Student: The target is a YqgE/AlgH family protein.

Target sequence: MASLIEPGSLLISMPSMLDPNFMHTVVLLVDHTPMGAYGLVVNRQLGADLGGLMSDRTSSTFPVYCGGPVETQTLQFVHRLPQLISGGTRLGQDLYLGGSIEAMLGVVEEEGVGADLRVLLGSSGWGGGQLENELQTGSWRQAPPDADSVFKAGSAESIWRAILGGLDAEGEQLSHLPPDVRWN

Starting minibinder: MSFEIFLLILHRPGKPETLIIIKDEEALREAARRRGIDFEEIRRRRDELASDPERRTLRFELDGYEVEITLQ

Predicted structure:
């Protein structure tokens, strides 16, 4: 029987994942149905910041992440600030997708807000049955919801290694594999 | 014809706001198509806004959305 993964769960790419869009990625799963899945890569920074994208609305240097290759001009954000940013969709106990853009722009000026907010361009998608097949063939390691992992700071590879390495003994071993090396 | 980048914010009641950075006419066509919104009306409203030196933002309702356009 195929089972659907809980929204807010994480997908951690395995070292065998060589697709440039997904190697060394941590994906926040937003929705999973028999018709497909939708997620956001949370650990890849773009070279842009929010002020560069929305220059008439803000001068903030708040970093922008690449959520994936789909709809790359659509801005999204995830946060754990429901008392400050209303109108979002709850993904789990601690996480919300989106909400008031004006409210989000107000909070990006607060020191340390990166621990509670991530802004992304684009998203990731799977067709019906595709994610299930990728899990079965070992392309992803599934992990339960963990907001601290979503907001972890660092480079894409360092975040990926830290999260994978923290899962269990196998993850620890895999997290030490050399970067971007074509193993036999 | 010069196409200036603008921000398109779309909101349906009960759903999160969606922000799209519209860099060209094709991006606008695709955003409108995906959401069932009248592309020509958005373009007309954007042009109206661009011709008004005192305004940078225009808000209106269209096809069930609350729409905001902000010029860059």
């Amino acid at each position: 029987m195929a089972s659907l993964i809980e929204p807010g769960s994480l997908l951690i790419s395995m070292p065998s994942m060589l697709d440039p869009n997904f190697m060394h990625t941590v994906v926040l799963l937003v929705d999973h149905t028999p018709m497909g899945a939708y997620g956001l890569v949370v650990n890849r920074q773009l070279g842009a910041d929010l002020g560069g994208l929305m220059s008439d609305r803000t001068s903030s240097t708040f970093p922008v992440y690449c959520g994936g290759p789909v709809e790359t001009q659509t801005l999204q954000f995830v946060h754990r600030l429901p008392q400050l940013i209303s109108g979002g969709t709850r993904l789990g106990q601690d996480l919300y997708l989106g909400g008031s853009i004006e409210a989000m722009l107000g909070v990006v000026e607060e020191e340390g807000v990166g621990a509670d907010l991530r802004v992304l361009l684009g998203s990731s998608g799977w067709g019906g049955g595709q994610l299930e097949n990728e899990l079965q063939t070992g392309s992803w390691r599934q992990a339960p919801p963990d907001a601290d992992s979503v907001f972890k700071a660092g480079s894409a590879e360092s975040i990926w290694r830290a999260i994978l390495g923290g899962l269990d003994a196998e993850g620890e071993q895999l997290s030490h594999l050399p970067p971007d090396v074509r193993w036999n | 014809m010069s196409f200036e980048i603008f921000l398109l914010i779309l909101h349906r009641p009960g759903k999160p706001e969606t922000l799209i950075i519209i860099k060209d006419e094709e991006a606008l066509r695709e955003a409108a198509r995906r959401r069932g919104i009248d592309f020509e009306e958005i373009r007309r409203r954007r042009d109206e806004l661009a011709s008004d030196p005192e305004r940078r933002t225009l808000r209106f309702e269209l096809d069930g959305y609350e729409v905001e356009i902000t010029l860059q």

Tutor: All structures and binding effects here are computed estimates, and none has been tested by experiment.

Student: What does I20Y do to the binder?

Tutor: This variant is predicted to bind more weakly. I20, on the binder's second strand, rests against target Q73. The tyrosine instead meets target L75, F77 and I101, with hydrogen bonds to the backbones of L75 and G99. The whole binder sits differently, so the larger ring may not suit the original arrangement. The starting design remains the parent sequence.

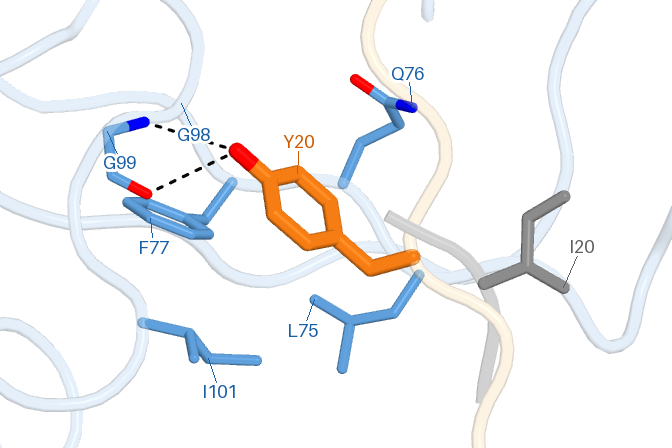
I20Y near target L75, F77, G99 and I101, with the old binder laid onto the new pose, the old side chain gray, the new one orange and target residues blue. These views use one predicted model apiece and draw its polar contacts as dashes; the text follows the consensus of the predictions, so the two can differ.

Student: What about K15F+E17V?

Tutor: Predicted binding is greatly reduced. In this binder loop, K15 only grazes target G87, while E17 lies against target I101 and hydrogen-bonds to its backbone. The variant has no reliable placement on the target. Losing glutamate's hydrogen bond is a plausible cause, but the substitutions cannot be judged separately.

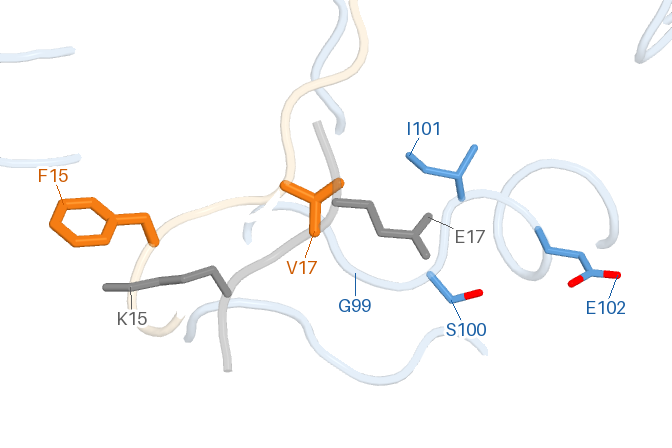
K15F+E17V, with target G99, S100, I101 and E102.

Student: And L7N+E17D?

Tutor: Predicted binding is essentially unchanged, so neither is kept. D17 retains the contacts with target I101, adds contact with G99 and S100, and forms a backbone hydrogen bond with G99. On the binder's first strand, however, polar N7 gives up leucine's packing against target M54. Binder Q72 also leaves M54, and binder R56 loses its salt bridge to target D56. Gains and losses may cancel.

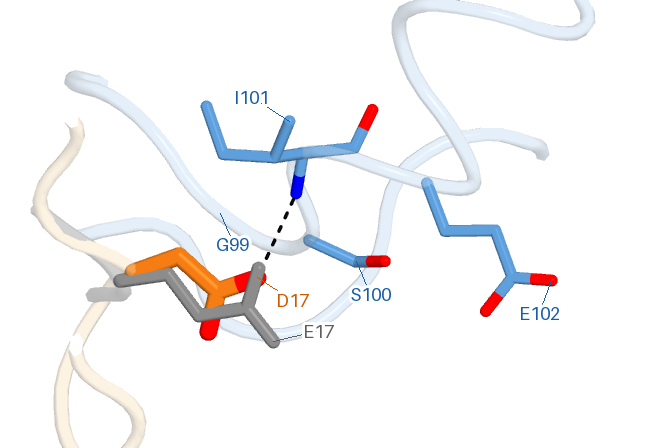
E17D beside target G99, S100, I101 and E102.

Student: How does L71Q fare?

Tutor: It makes no clear difference to predicted binding, and L71 stays. Leucine and glutamine at this fourth-strand position both just brush target D56, so the interface probably depends little on this side chain.

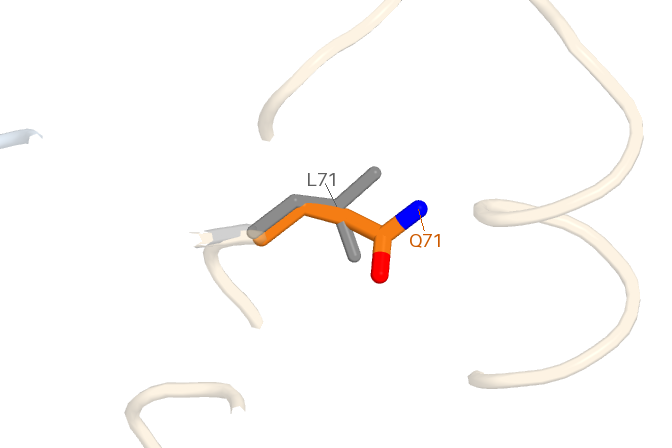
L71Q, with no target residue close enough to draw.

Student: What happens with D24T+T70D?

Tutor: The variant is predicted to bind more tightly and becomes the parent sequence. On the fourth strand, T70 rests against target R57, whereas negatively charged D70 forms a salt bridge with it. Binder loop position 24 has no lasting target contact either way. The charge pair is the likelier explanation, though it is not isolated. The gain comes despite binder K23 loosening from target Q73 and binder Q72 losing a hydrogen bond to the backbone of target L53.

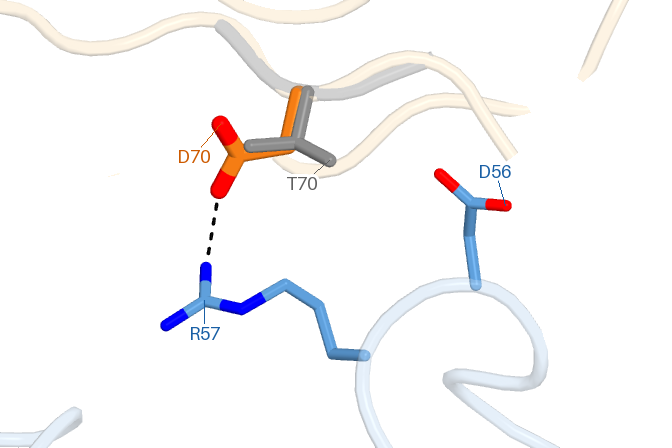
T70D beside target D56 and R57.

Student: From there, what about I20V+L71S+Q72V?

Tutor: Predicted binding is reduced. V20 meets target Q73 and T74 as isoleucine does, and binder position 71 stays marginal. The clearest difference is at the binder's end, where Q72 lies against target M54 and D56 and hydrogen-bonds to the backbones of S55 and D56. Valine keeps the M54 contact and a backbone bond to D56, but its side chain cannot hydrogen-bond. That may account for some of the loss.

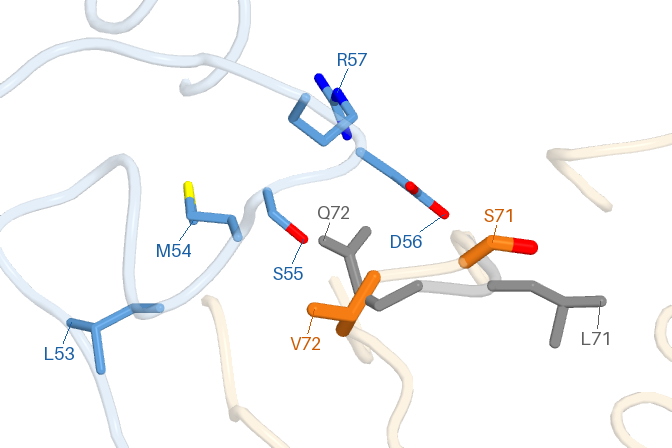
L71S+Q72V, with the target stretch from L53 to R57.

Student: What does E17D do alone?

Tutor: It improves predicted binding and joins the parent sequence. Aspartate preserves the packing and hydrogen bond with target I101, while adding contact with S100 and a backbone-to-backbone bond with G99. It carries the same charge on a shorter side chain, which may let the two loops draw closer. This also suggests that L7N offsets the benefit in the earlier pair, although the parent sequence differs.

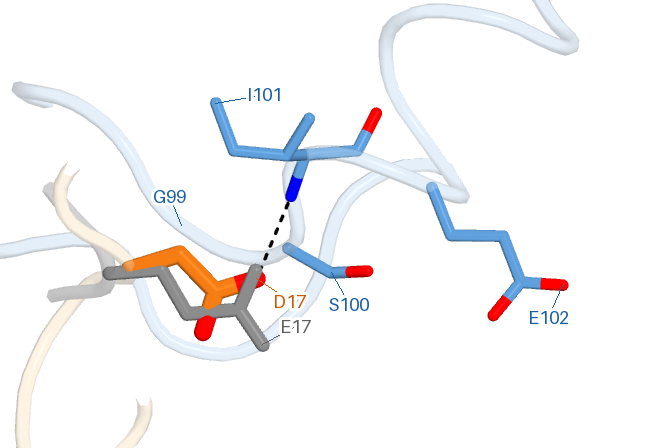
E17D, with target residues G99 through E102.

Student: And D17Y+I21T?

Tutor: This pair is predicted to bind much more weakly, with no dependable bound structure. In the parent sequence, D17 engages target G99 through I101, while second-strand I21 sits against target L53 and pairs its backbone with Q73. Tyrosine may crowd the loop, and the smaller, polar threonine may suit L53 poorly. Either or both could be responsible.

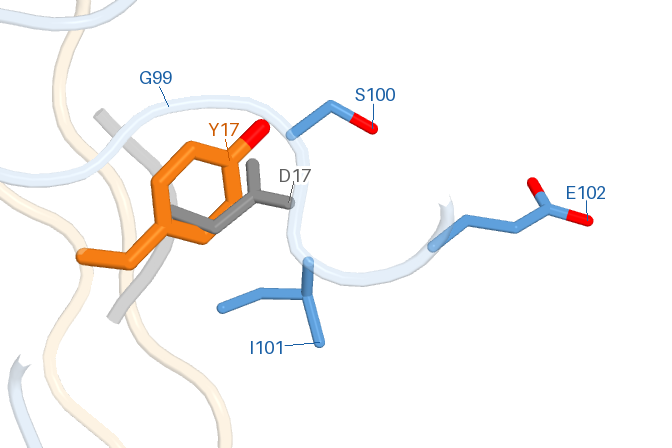
D17Y near target G99, S100, I101 and E102.

Student: How about I9E+E68Y?

Tutor: Predicted binding is sharply reduced. First-strand I9 hardly reaches target R57, while E9 forms a salt bridge with it and touches target I101. Meanwhile, fourth-strand Y68 loses the bridge that E68 makes to R57. Trading one bridge for another does not explain so large a drop. One possibility is that a charge is costly in the hydrophobic setting of binder position 9.

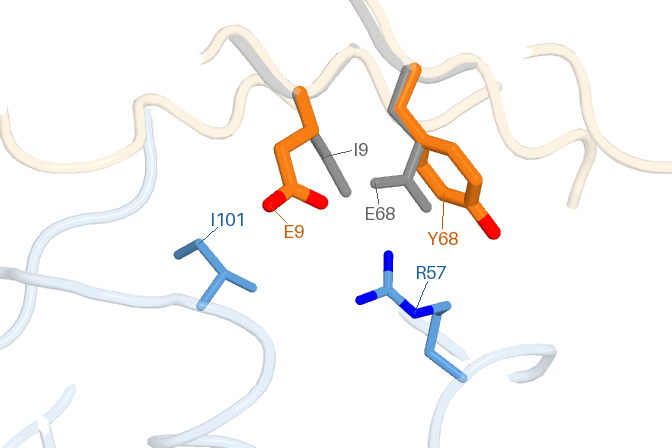
I9E+E68Y, with target R57 and I101.

Student: What does K23E change?

Tutor: Predicted binding stays about the same, and K23 is retained. This loop lysine only skims target Q73, and glutamate makes no persistent contact. Neither has a charged partner on the target, which may be why reversing the charge matters little.

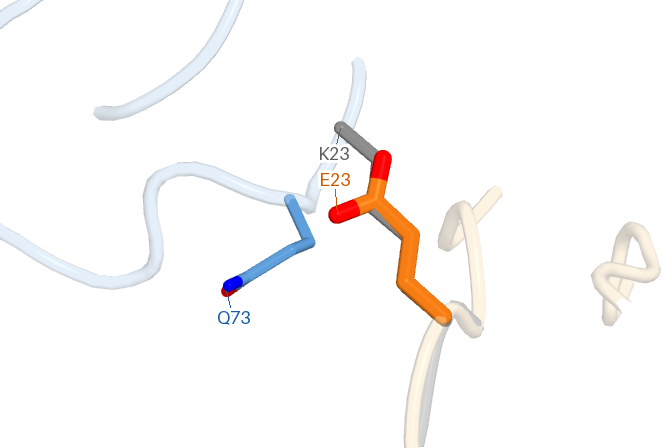
K23E near target Q73.

Student: What about L7I+R34K+R35V?

Tutor: Together they are predicted to bind more weakly. R34 and R35, on the binder's first helix, both form salt bridges with target E71. K34 keeps its bridge but loses arginine's packing, and V35 loses contact altogether. I7 still meets target M54. Elsewhere, binder D70 gains packing against target R57, while binder Q72 loses its bond to the backbone of target D56. A looser hold on E71 is a reasonable explanation, though not a demonstrated one.

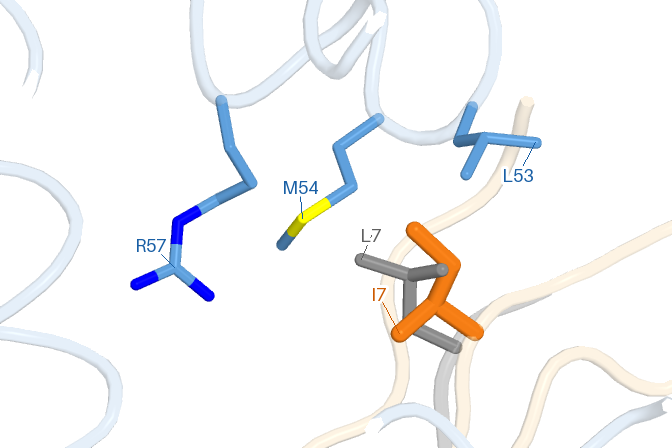
L7I beside target L53, M54 and R57.

Student: And P16F+K23R?

Tutor: There is a large reduction in predicted binding. Binder P16 sits against target G98, whereas phenylalanine meets another target patch, comprising V30, D31, T89, L91 and L97. R23 grazes target L53 in place of Q73. Proline's rigidity may hold the loop in a useful shape that the new contacts cannot make up for, although K23R could contribute too.

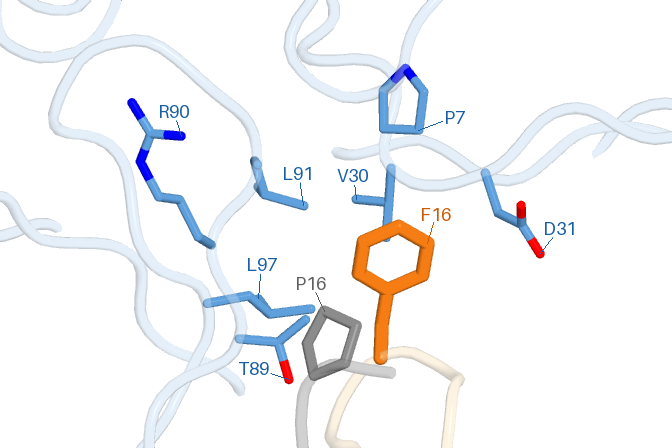
P16F near target V30, D31, T89, L91 and L97, with the old binder laid onto the new pose.

Student: What is the effect of L19A?

Tutor: Predicted binding is reduced. L19, on the second strand, nestles against target M54, L75 and I101. Alanine keeps the backbone bond with L75 and still touches L75 and I101, but no longer reaches M54. It probably fills this hydrophobic space less well. New contacts from binder I9 to target I101 and binder Q72 to target S55 do not compensate.

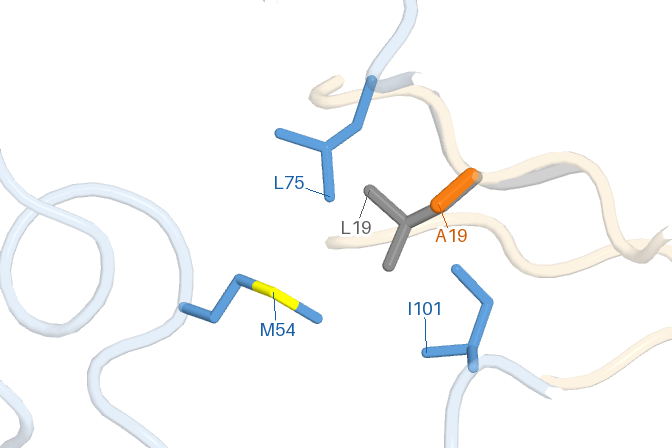
L19A among target M54, L75 and I101.

Student: How does I20Y+I21W+K23R fare?

Tutor: It is predicted to bind far more weakly. The local contacts do not explain this: Y20 still meets target Q73 and T74, W21 keeps its contacts and adds target L121, and R23 hydrogen-bonds to target T72. Farther away, binder R35 loses its bridge to target E71, binder Q72 trades a bond to target D56 for one to S55, and binder D70 approaches the like-charged D56. The bulkier strand may shift the binder enough to disturb those sites.

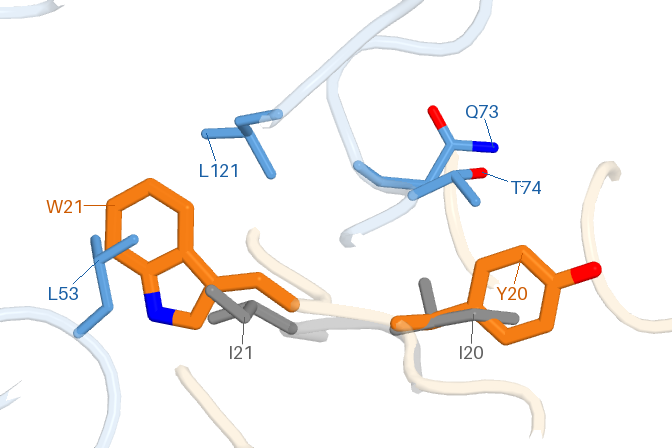
I20Y+I21W, with target L53, Q73, T74 and L121.

Student: What about A27L+L71M?

Tutor: Predicted binding is roughly unchanged, so the parent sequence stands. On the first helix, L27 rests against target Q73, which alanine scarcely reaches, while M71 remains peripheral. Binder D70 gains packing with target R57 but also nears the negative charge of target D56, so small effects may balance.

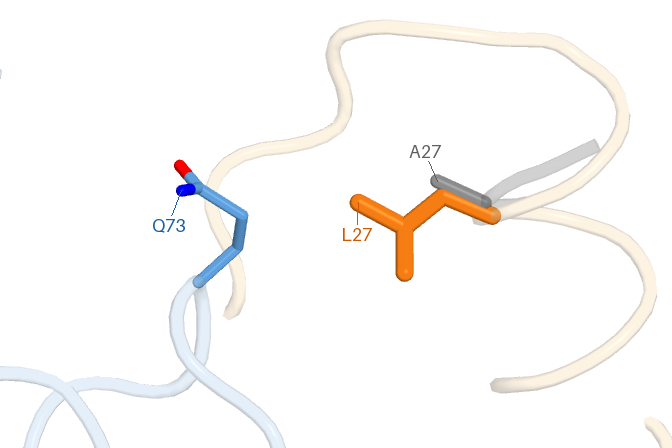
A27L beside target Q73.

Student: And H11R+I42V+R46Y?

Tutor: This variant is predicted to bind more tightly, and all three substitutions are kept. Position 11 is on the binder's first strand, and 42 and 46 are on its second helix. None has sustained target contact before or after, and binder L19 even loses contact with target M54. The contacts therefore do not explain the gain, and an effect on the binder's own fold is only a guess.

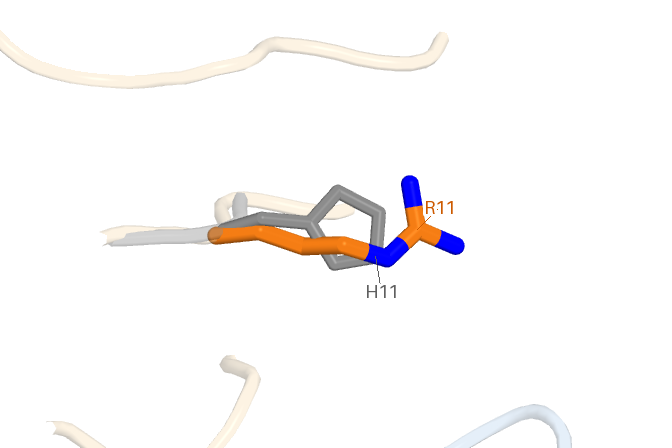
H11R, with no target residue close enough to draw.

Student: Which design comes out best overall?

Tutor: That one, carrying H11R+E17D+D24T+I42V+R46Y+T70D. It is predicted to bind much more tightly than the starting design, and its interface is modelled with confidence.

Final sequence: MSFEIFLLILRRPGKPDTLIIIKTEEALREAARRRGIDFEEVRRRYDELASDPERRTLRFELDGYEVEIDLQ

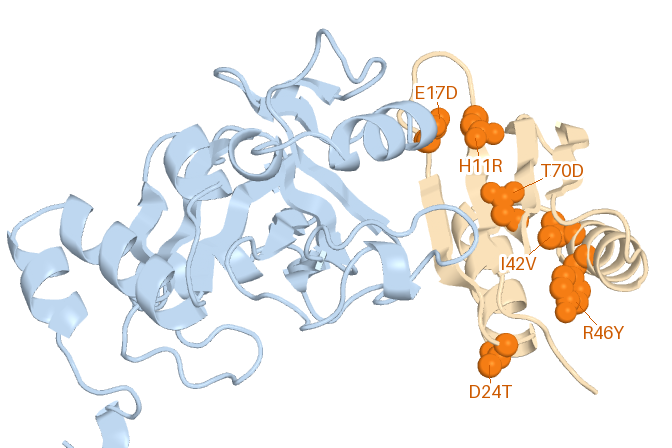
The final complex, with the target pale blue, the binder pale orange and side chains that differ from the start as orange spheres.

Student: What does this target want from a binder?

Tutor: The predictions favor a strand that pairs its backbone with target Q73 and L75 and carries medium-sized hydrophobic side chains. Binder L19 meets target L75 and I101, I20 meets Q73 and T74, and I21 meets L53 and L121, while binder L7 covers target M54. In the loop before that strand, they favor P16 against target G88 and G98, and the short, acidic D17 along target G99 through I101.

Around this center, they favor complementary charges: binder R34 and R35 with target E71, binder R56 with target D56, and binder E68 and D70 with target R57. Binder Q72 supplies a polar end that bonds to the backbone of target S55 and D56.

They argue against shrinking binder L19 to alanine or placing tyrosine at 20. With less certainty, because the substitutions come in groups, they also disfavor aromatic rings at binder positions 16, 17 and 21, a negative charge at 9, and giving up the charges at 35 and 68 or the amide at 72.